The target was an SseB protein N-terminal domain-containing protein from Pseudomonadota. Its site combined a hydrophobic, partly aromatic patch with an exposed strand edge, and the binder was a nanobody (VHH) of 124 residues.

Target sequence: MTQEESNIDVNKAVENPVLVAAMERVAREGSDEAKDELLKQLLQANYLAAMFAENLKISSNEENQKTIEQGSTFGVLSAENDGKNYLVLFTDWQALGAYTDQQVSGWILPGQQAWSFALQGDTYDGVVINPAHNALPLERPTLEYLLHLASQ

Starting nanobody: QVQLVESGGGLVQAGGSLRLSCAASGRTFSNNAMGWFRQAPGKEREFVAAIDWGDGDMYYADSVKGRFTISRDNAKNTVYLQMNSLKPEDTAVYYCAAARDLLLFIAGVGPDYWGQGTQVTVSS

Folding the sequences together gives this model.
């Protein structure tokens, strides 16, 4: 009999204490050594994106049975700055909670997938990691570089 | 770690029925969502049905409402999809999936775990 109390191990991939420390170091020092360490950690991390329902069309047939109607749409938190649109990412659940009280679902993305998602089409000009505290913006050219490095 | 193993696919005539099973190991009792997607040749993978493990609510895509029923057996850590009144349009590879919550599941971008898939072929 399979153990029913087993946890899905998603929180280990989302805590990122080494990445957070690297981000803090760059904010304090800005040295080339600190930036090189940050780049290394950005490539290895998993991130949270905050997903929400924009227009969720649900009808109920019975108390516990529901239908997701056509035309339902979903969004991910983004931030505008100076006419540019940024995908918001978080290093951990505490960083997400510091940014918003909005009811959202935490979508976990490995770095390569996060960069690829942000680069699809022309929706985003970049990402911003941890916008509530020690925000790290990554512009589109930086994302392209990160994706290139991840593919090697 | 969560592992998902599907079974129950096959060839069936239109109007027929099949029951798919998905056995999960490593599953938690938190507000997880578990259920089914399908992918027909040349089409994107689409949501079929999900059950919210926390409150037991069952969700269906419009294309399958009234014909498909999702259910669970907590003792076996297993989710079932009873597919009735099958149509040729239901022909697809059916994938079991699990996500941390229902919204992530329904959106189709957030399931953290996927099975390998089971073929369902409905002949006319």
């Amino acid at each position: 009999m399979t153990q029913e109390e087993s946890n899905i191990d998603v929180n280990k991939a989302v805590e990122n204490p080494v990445l957070v420390a690297a981000m803090e170091r760059v904010a304090r020092e800005g040295s080339d050594e600190a930036k090189d360490e940050l780049l290394k950690q950005l490539l290895q991390a998993n991130y949270l994106a905050a997903m929400f329902a924009e227009n969720l069309k649900i009808s109920s047939n019975e108390e516990n049975q529901k239908t997701i109607e056509q035309g339902s749409t979903f969004g991910v938190l983004s931030a505008e700055n100076d006419g540019k649109n940024y995908l918001v990412l978080f290093t951990d659940w505490q960083a997400l909670g510091a940014y918003t009280d909005q009811q959202v679902s935490g979508w976990i993305l490995p770095g390569q997938q996060a960069w690829s998602f942000a680069l699809q089409g022309d929706t985003y000009d970049g990402v911003v990691i941890n916008p509530a505290h020690n925000a790290l913006p990554l512009e589109r050219p930086t994302l392209e570089y990160l994706l290139h490095l991840a593919s090697q | 770690q969560v592992q998902l193993v599907e079974s129950g696919g096959g060839l069936v005539q239109a109007g027929g029925s099949l029951r798919l099973s998905c056995a999960a190991s490593g599953r938690t009792f938190s507000n997880n969502a578990m259920g089914w997607f399908r992918q027909a040749p040349g089409k994107e993978r689409e949501f079929v049905a999900a059950i919210d493990w926390g409150d037991g609510d069952m969700y269906y895509a419009d294309s399958v409402k009234g014909r498909f029923t999702i259910s669970r057996d907590n003792a076996k850590n297993t989710v079932y999809l009873q597919m009735n009144s099958l149509k040729p349009e239901d022909t697809a590879v059916y994938y079991c999936a699990a996500a941390r919550d229902l919204l992530l599941f329904i959106a189709g971008v957030g399931p953290d775990y996927w099975g390998q898939g089971t073929q369902v072929t409905v002949s006319s």

Residues are numbered sequentially along each chain, not by an antibody scheme. All structures and outcomes here were computed predictions, and none was measured in a laboratory.

In the starting design, the binder's M58 (CDR2) and Y60 (framework) paired backbone to backbone with target N64, K66 and I68 along the strand edge. In CDR3, binder L103, L104, I106, A107 and V109 covered the patch around target M51, F74 and W107, while binder D101 hydrogen-bonded to target S105. Each variant was made from the best design so far, called the working design, and compared with it.

## Variant 1: F29S+R100S+I106L

F29S in CDR1, together with R100S+I106L in CDR3, was predicted to boost binding. Binder R100 had rested against target V10 and I108 and hydrogen-bonded to the backbone of G106, whereas the small serine only grazed G106. Binder L106 kept the isoleucine's partners, target I68 and F74, and position 29 had no stable contact before or after.

The nanobody shifted, losing the packing of its V2 against target I8 and its V109 against target M51. These losses did not explain the gain, and no single edit could be credited. All three were carried forward.

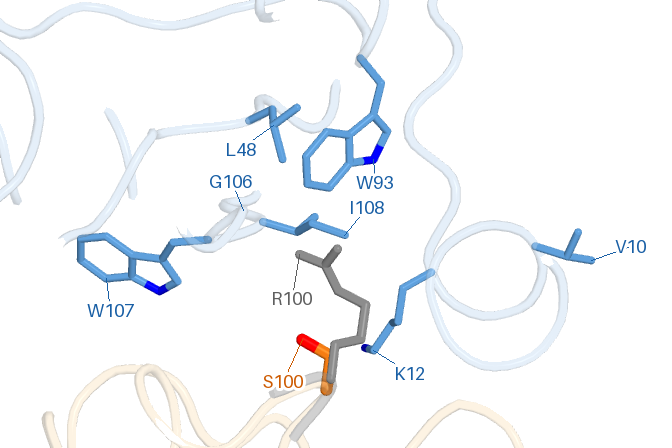
R100S near target V10, G106, W107 and I108, with the old side chain in gray, the new one in orange and target residues in blue. These views use one predicted model apiece and draw its polar contacts as dashes; a bond that most other predictions lack is treated as absent in the text.

## Variant 2: P111I

Predicted affinity increased with P111I in CDR3. Neither side chain made lasting contact with the target, but the pose moved: binder V109 regained target M51 and gave up a backbone hydrogen bond to target W107. Proline restricts the backbone, so its removal may have let the loop settle differently. I111 joined the working design.

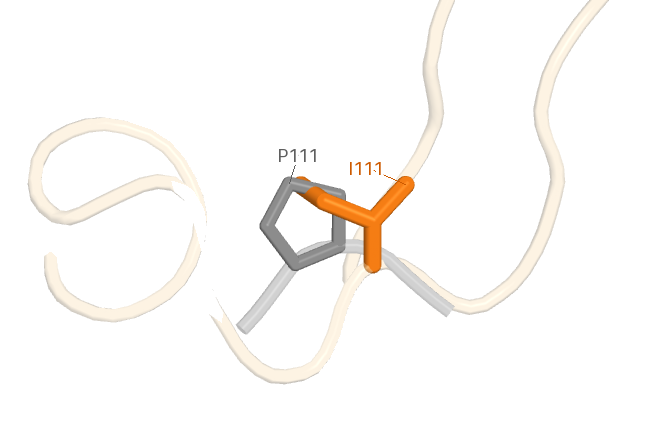
P111I, with no target residue near enough to be drawn.

## Variant 3: D57N

The CDR2 edit D57N was computed to be favorable. The aspartate had formed a salt bridge with target K66, while the similarly sized but neutral asparagine lay against both N64 and K66. Elsewhere, binder S30 picked up contact with target K12. An exposed salt bridge is often worth little because water competes for both charges, so the added packing may have outweighed it in this setting. The edit was kept.

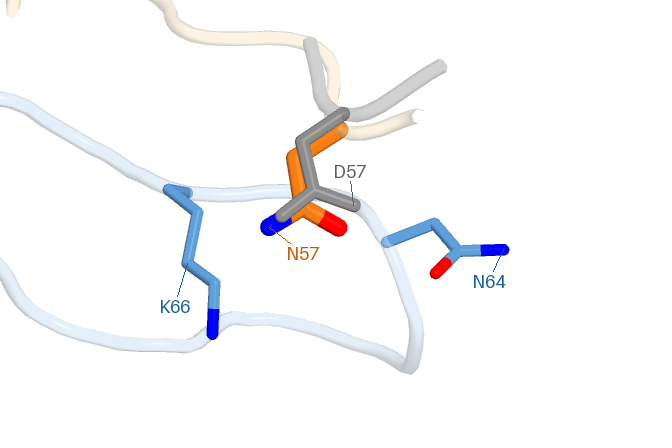
D57N beside target N64 and K66.

## Variant 4: N31I+A107Y

With N31I+A107Y, in CDR1 and CDR3 respectively, predicted affinity increased. Binder A107 had touched target M51 and F74. Tyrosine retained both, reached L56 and G75, and hydrogen-bonded to the target backbone at F52 and G75. Its chemistry suited this spot, with a ring to cover nonpolar side chains and polar groups to meet exposed backbone.

Binder N31 had brushed target K12, and I31 made no consistent contact. Binder V109 gained target F74, while binder S30, N57 and Y59 lost their packing against target K12, N64 and I68, respectively. The tyrosine seemed the likelier source of the gain, although this pair alone could not establish that. Both edits entered the working design.

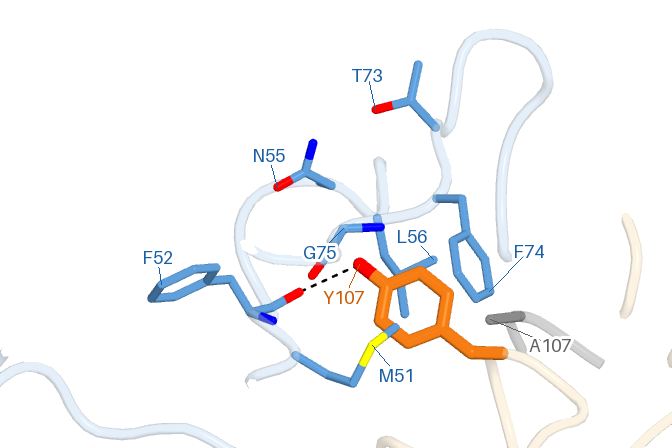
A107Y among target M51, F52, L56, F74 and G75.

## Variant 5: Y107V+V109Y

The CDR3 pair Y107V+V109Y was predicted to diminish binding greatly. Valine at 107 still met target M51 and F74, but lost L56, G75 and the hydrogen bonds to the backbone. Tyrosine at 109 kept target W107 and exchanged F74 for M51 and F117.

The pose shifted, and although some packing appeared elsewhere, binder L106 left target L56, its partner in the working design. A tyrosine further along the loop apparently could not stand in for the one removed, though either edit might have done harm. Neither was kept.

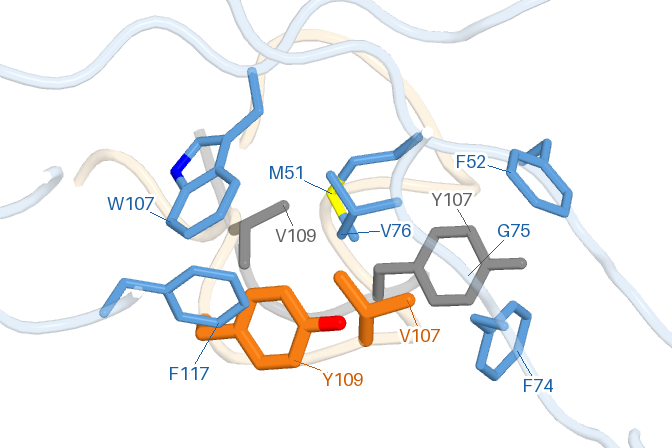
Y107V+V109Y with target M51, F52, F74, G75, W107 and F117.

## Variant 6: Y107A

Predicted affinity decreased sharply with the reversion Y107A. The alanine reached only target M51 and F74, giving up L56, G75 and the hydrogen bonds. Its neighbors also rearranged: binder L106 moved from target L56 to I68 and F74, and binder V109 lost F74 as binder L103 gained it.

Because binder I31 was still present, this variant isolated position 107 and supported the tyrosine as the main contributor in variant 4. The working design retained Y107.

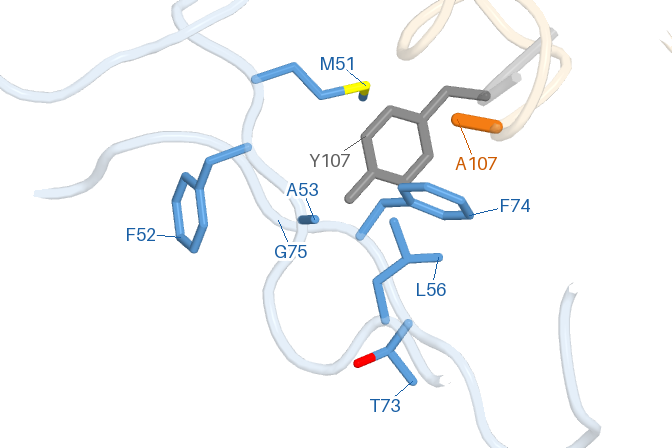
Y107A facing target M51, F52, L56, F74 and G75.

## Variant 7: L106I

L106I, which restored the starting residue in CDR3, was computed to be strongly unfavorable. Leucine had leaned on target L56, and isoleucine met I68 instead. Next door, binder Y107 moved toward target S72 and T73, gaining a hydrogen bond to the T73 backbone but losing M51, L56 and its bond to F52.

These isomers are similarly hydrophobic, but isoleucine branches closer to the backbone. That difference in shape probably disturbed the seating of the tyrosine. L106 stayed.

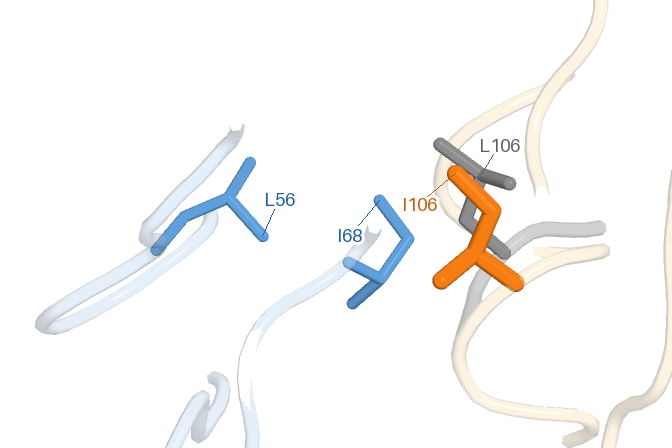
L106I with target L56 and I68.

## Variant 8: D101L+Y107N

A large decrease in predicted affinity followed D101L+Y107N in CDR3. The nanobody could not be placed reliably on the target, so its new contacts were unknown. Chemically, leucine could not reproduce a side-chain hydrogen bond to target S105, and asparagine lacked the ring that had covered target M51, L56 and F74. Either loss might have been enough, and the pair was discarded.

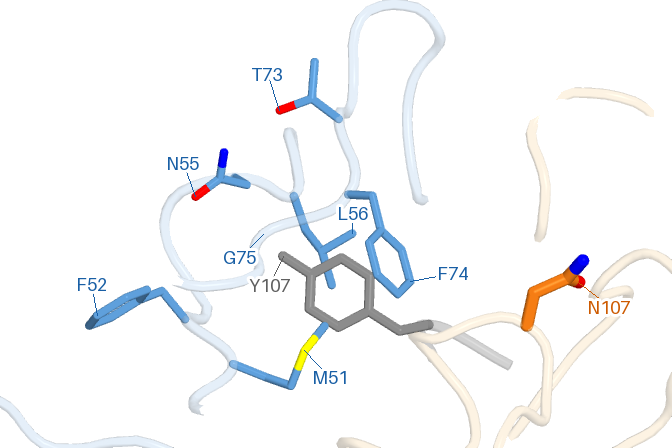
Y107N laid onto the earlier design's pose, near target M51, F52, L56, F74 and G75.

## Variant 9: N57D

The CDR2 reversion N57D left predicted affinity about the same. Binder N57 had rested against target K66, and aspartate restored the salt bridge to that lysine.

This differed from variant 3, where asparagine had been preferred. Its contact with target N64 had since disappeared, which may have erased its advantage. The value of this edit thus seemed to depend on the rest of the interface. The working design kept N57.

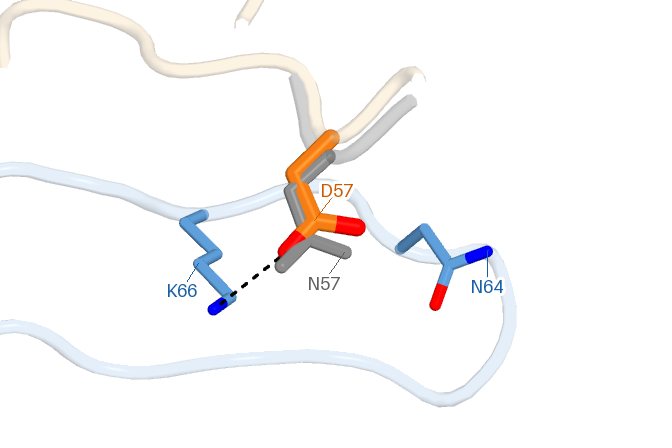
N57D next to target N64 and K66.

## Variant 10: Y59W

Y59W in CDR2 was predicted to diminish binding substantially. Tyrosine had contacted target K66, and the larger tryptophan added I58 and I68. However, CDR3 changed as well: binder L104 lost target G106, binder L106 traded target L56 for I68, and binder Y107 swapped its hydrogen bond to target F52 for one to T73.

The pattern resembled variant 7 and suggested that extra bulk at the strand edge had displaced more valuable contacts on the patch. The edit was dropped.

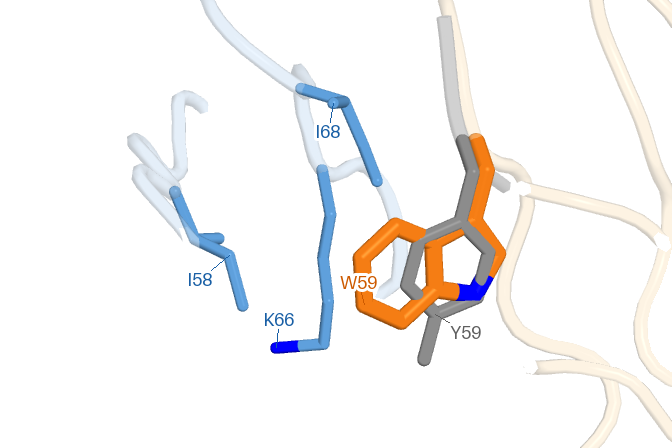
Y59W alongside target I58, K66 and I68.

## Variant 11: N57Y+D112Q

Combining CDR2 and CDR3 edits, N57Y+D112Q was computed to be highly unfavorable. Binder Y57 kept target K66 and added N64, while Q112 made glancing contact with target I8, where the aspartate had had no regular partner.

The pose shifted, moving binder D62 away from the like charge of target E69, which would ordinarily help. Yet binder L104 again lost target G106, and binder L106 again left target L56 for I68. The disturbance of CDR3 plausibly dominated, but it could not be assigned to either edit. Both were set aside.

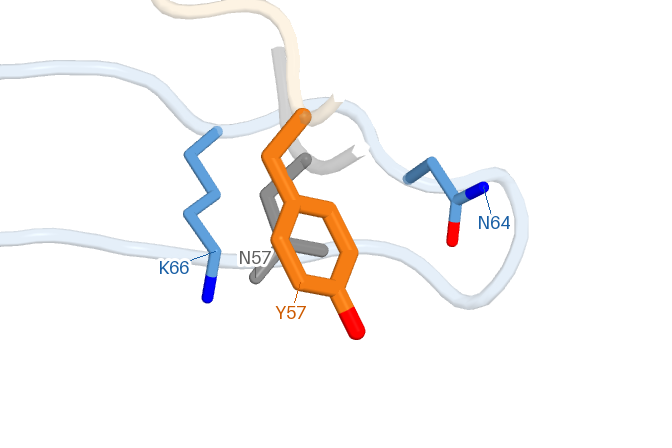
N57Y near target N64 and K66.

## Variant 12: S30R+D101E+G110L

Predicted affinity decreased steeply with S30R+D101E+G110L, spanning CDR1 and CDR3. No dependable bound arrangement emerged. Previously, binder S30 had skimmed target V10, binder D101 had bonded to target S105, and binder G110 had just reached target W107.

Every edit enlarged a residue, so crowding was a possible cause, as was a carboxylate held too far out by the longer glutamate. These effects could not be separated, and the working design was unchanged.

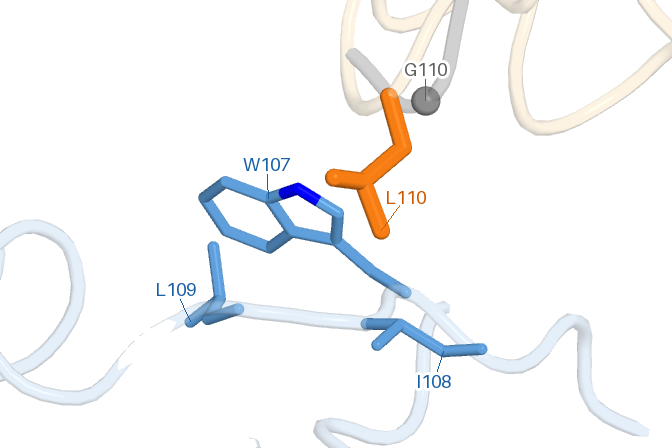
G110L overlaid on the earlier design's pose, beside target W107, I108 and L109.

## Variant 13: Y59D+D101A+Y107F

Y59D+D101A+Y107F, across CDR2 and CDR3, was predicted to diminish binding severely. Again the complex was too uncertain for contacts to be read. The edits removed the ring that had lain against target K66, the carboxylate beside target S105, and the hydroxyl of binder Y107.

Phenylalanine alone would have tested the importance of that hydroxyl, but the accompanying edits left the question open. None was carried forward.

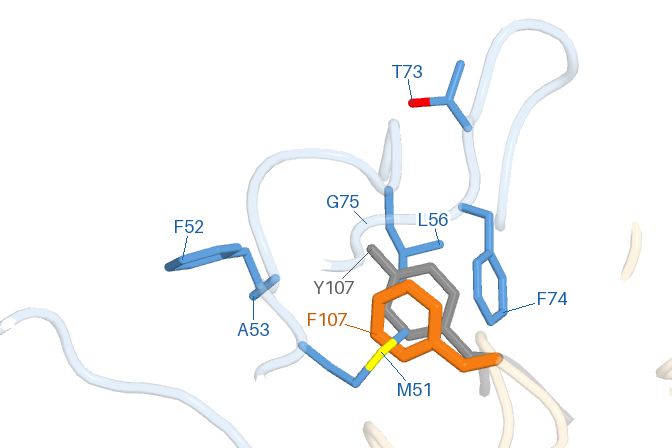
Y107F placed on the earlier design's pose, among target M51, F52, L56, F74 and G75.

## Variant 14: D101N

On its own, D101N in CDR3 was computed to be very unfavorable. Both aspartate and asparagine hydrogen-bonded to target S105, so the contacts did not explain the result.

The charged group may have made a stronger bond or helped to hold the loop in shape. A need for a short acidic side chain would also fit the leucine, glutamate and alanine variants, although each of those carried other edits. Binder D101 remained.

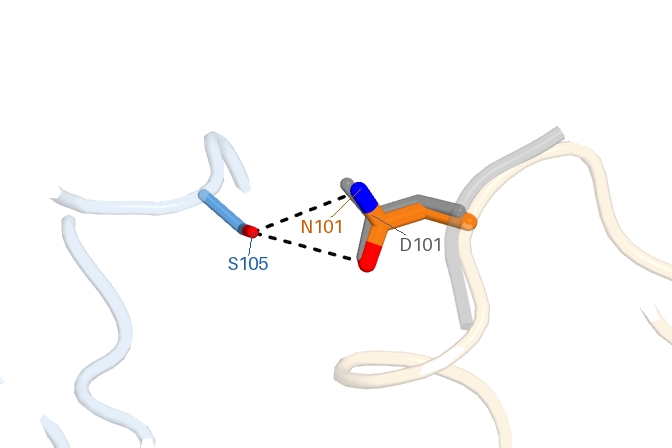
D101N with target S105.

## Variant 15: G110R

G110R in CDR3 brought a large decrease in predicted affinity. The glycine had made only faint contact with target W107, and with arginine no trustworthy pose was found.

Glycine fits tight spaces and adopts backbone angles that other residues resist. Either property could account for this outcome and for the variant containing G110L, so sparse contact did not imply spare room. The working design kept G110.

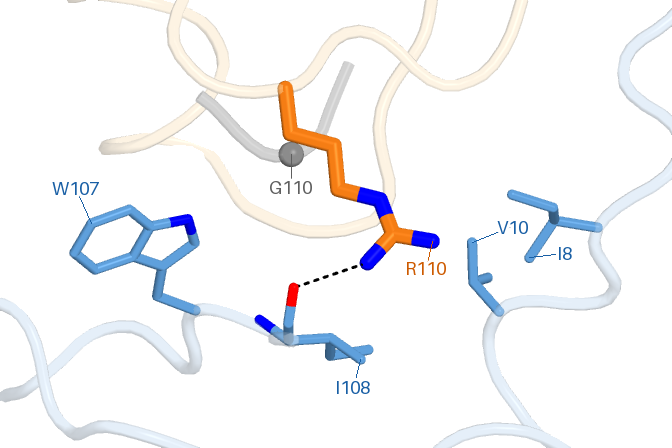
G110R near target I8, V10, W107 and I108.

## Variant 16: S30M

Predicted binding was essentially unchanged by S30M in CDR1. Serine had lightly touched target V10, and methionine packed against it more fully. The nonpolar pairing was chemically reasonable, but at the rim of the interface it may have only repaid the cost of ordering a flexible side chain. The edit was not adopted.

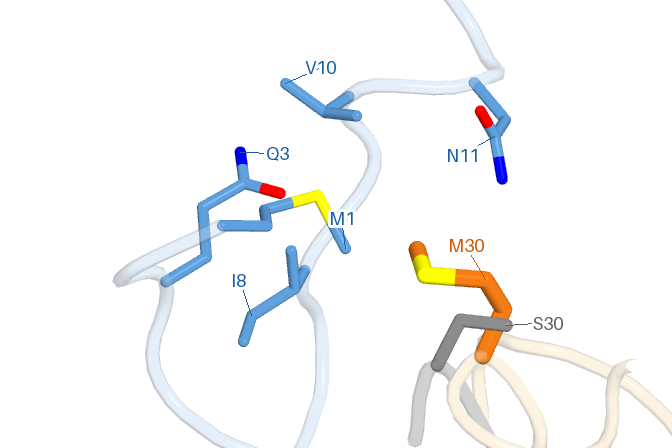
S30M beside target I8, V10 and N11.

## Variant 17: M58V+Y59H

The CDR2 pair M58V+Y59H was predicted to diminish binding greatly, and its position on the target was unresolved. Binder M58 had paired with the backbone of target N64 and K66 while lying against N64 and Q65, and binder Y59 had covered target K66.

Valine and histidine could in principle preserve backbone pairing, so their smaller side chains may have failed to support it. Their separate effects were unknown, and neither was kept.

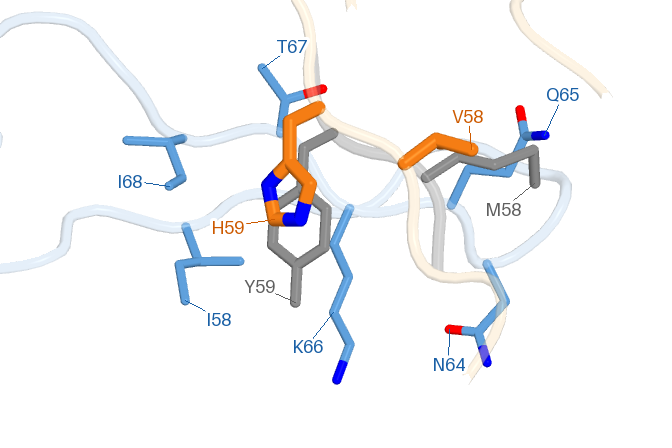
M58V+Y59H along target N64, Q65, K66, T67 and I68.

## The final design

The best design overall was variant 4, which carried F29S+N31I+D57N+R100S+I106L+A107Y+P111I. Its predicted affinity was far higher than that of the starting nanobody, and its interface was modelled with confidence.

Final nanobody: QVQLVESGGGLVQAGGSLRLSCAASGRTSSINAMGWFRQAPGKEREFVAAIDWGDGNMYYADSVKGRFTISRDNAKNTVYLQMNSLKPEDTAVYYCAAASDLLLFLYGVGIDYWGQGTQVTVSS

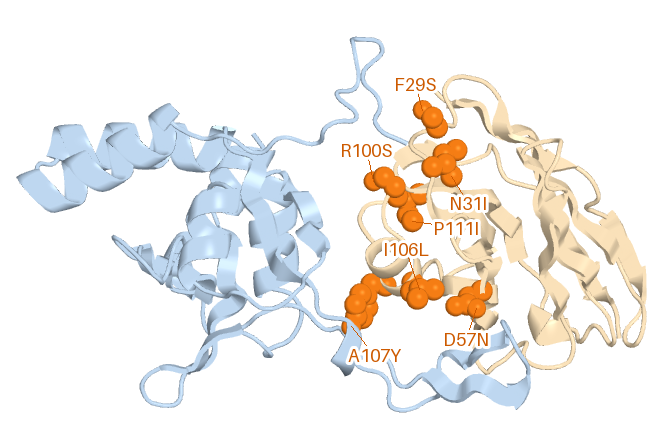
The whole final complex, with the target in pale blue, the binder in pale orange and side chains that differ from the start as orange spheres.

## What this target wanted from a binder

The predictions favored a closely fitted hydrophobic CDR3, with binder L103, L104 and V109 covering the patch around target M51, F74 and W107. Binder position 107 was best filled by tyrosine, which combined packing with hydrogen bonds to the backbone of target F52 and G75. Around it, the preferred binder residues were leucine at 106 against target L56, aspartate at 101 beside target S105, and glycine at 110. Isoleucine was favored over proline at 111, apparently through loop shape.

At the strand edge, the favored designs kept binder M58 and Y60 paired with the backbone of target N64, K66 and I68, with tyrosine at binder position 59. In the final setting, binder position 57 accepted asparagine or aspartate, and position 30 accepted serine or methionine.

The predictions argued against shrinking binder Y107, neutralizing D101, or placing isoleucine at 106, tryptophan at 59 or a bulky residue at 110. They also disfavored added contacts that came at the cost of moving binder L106 and Y107 from their places on the patch.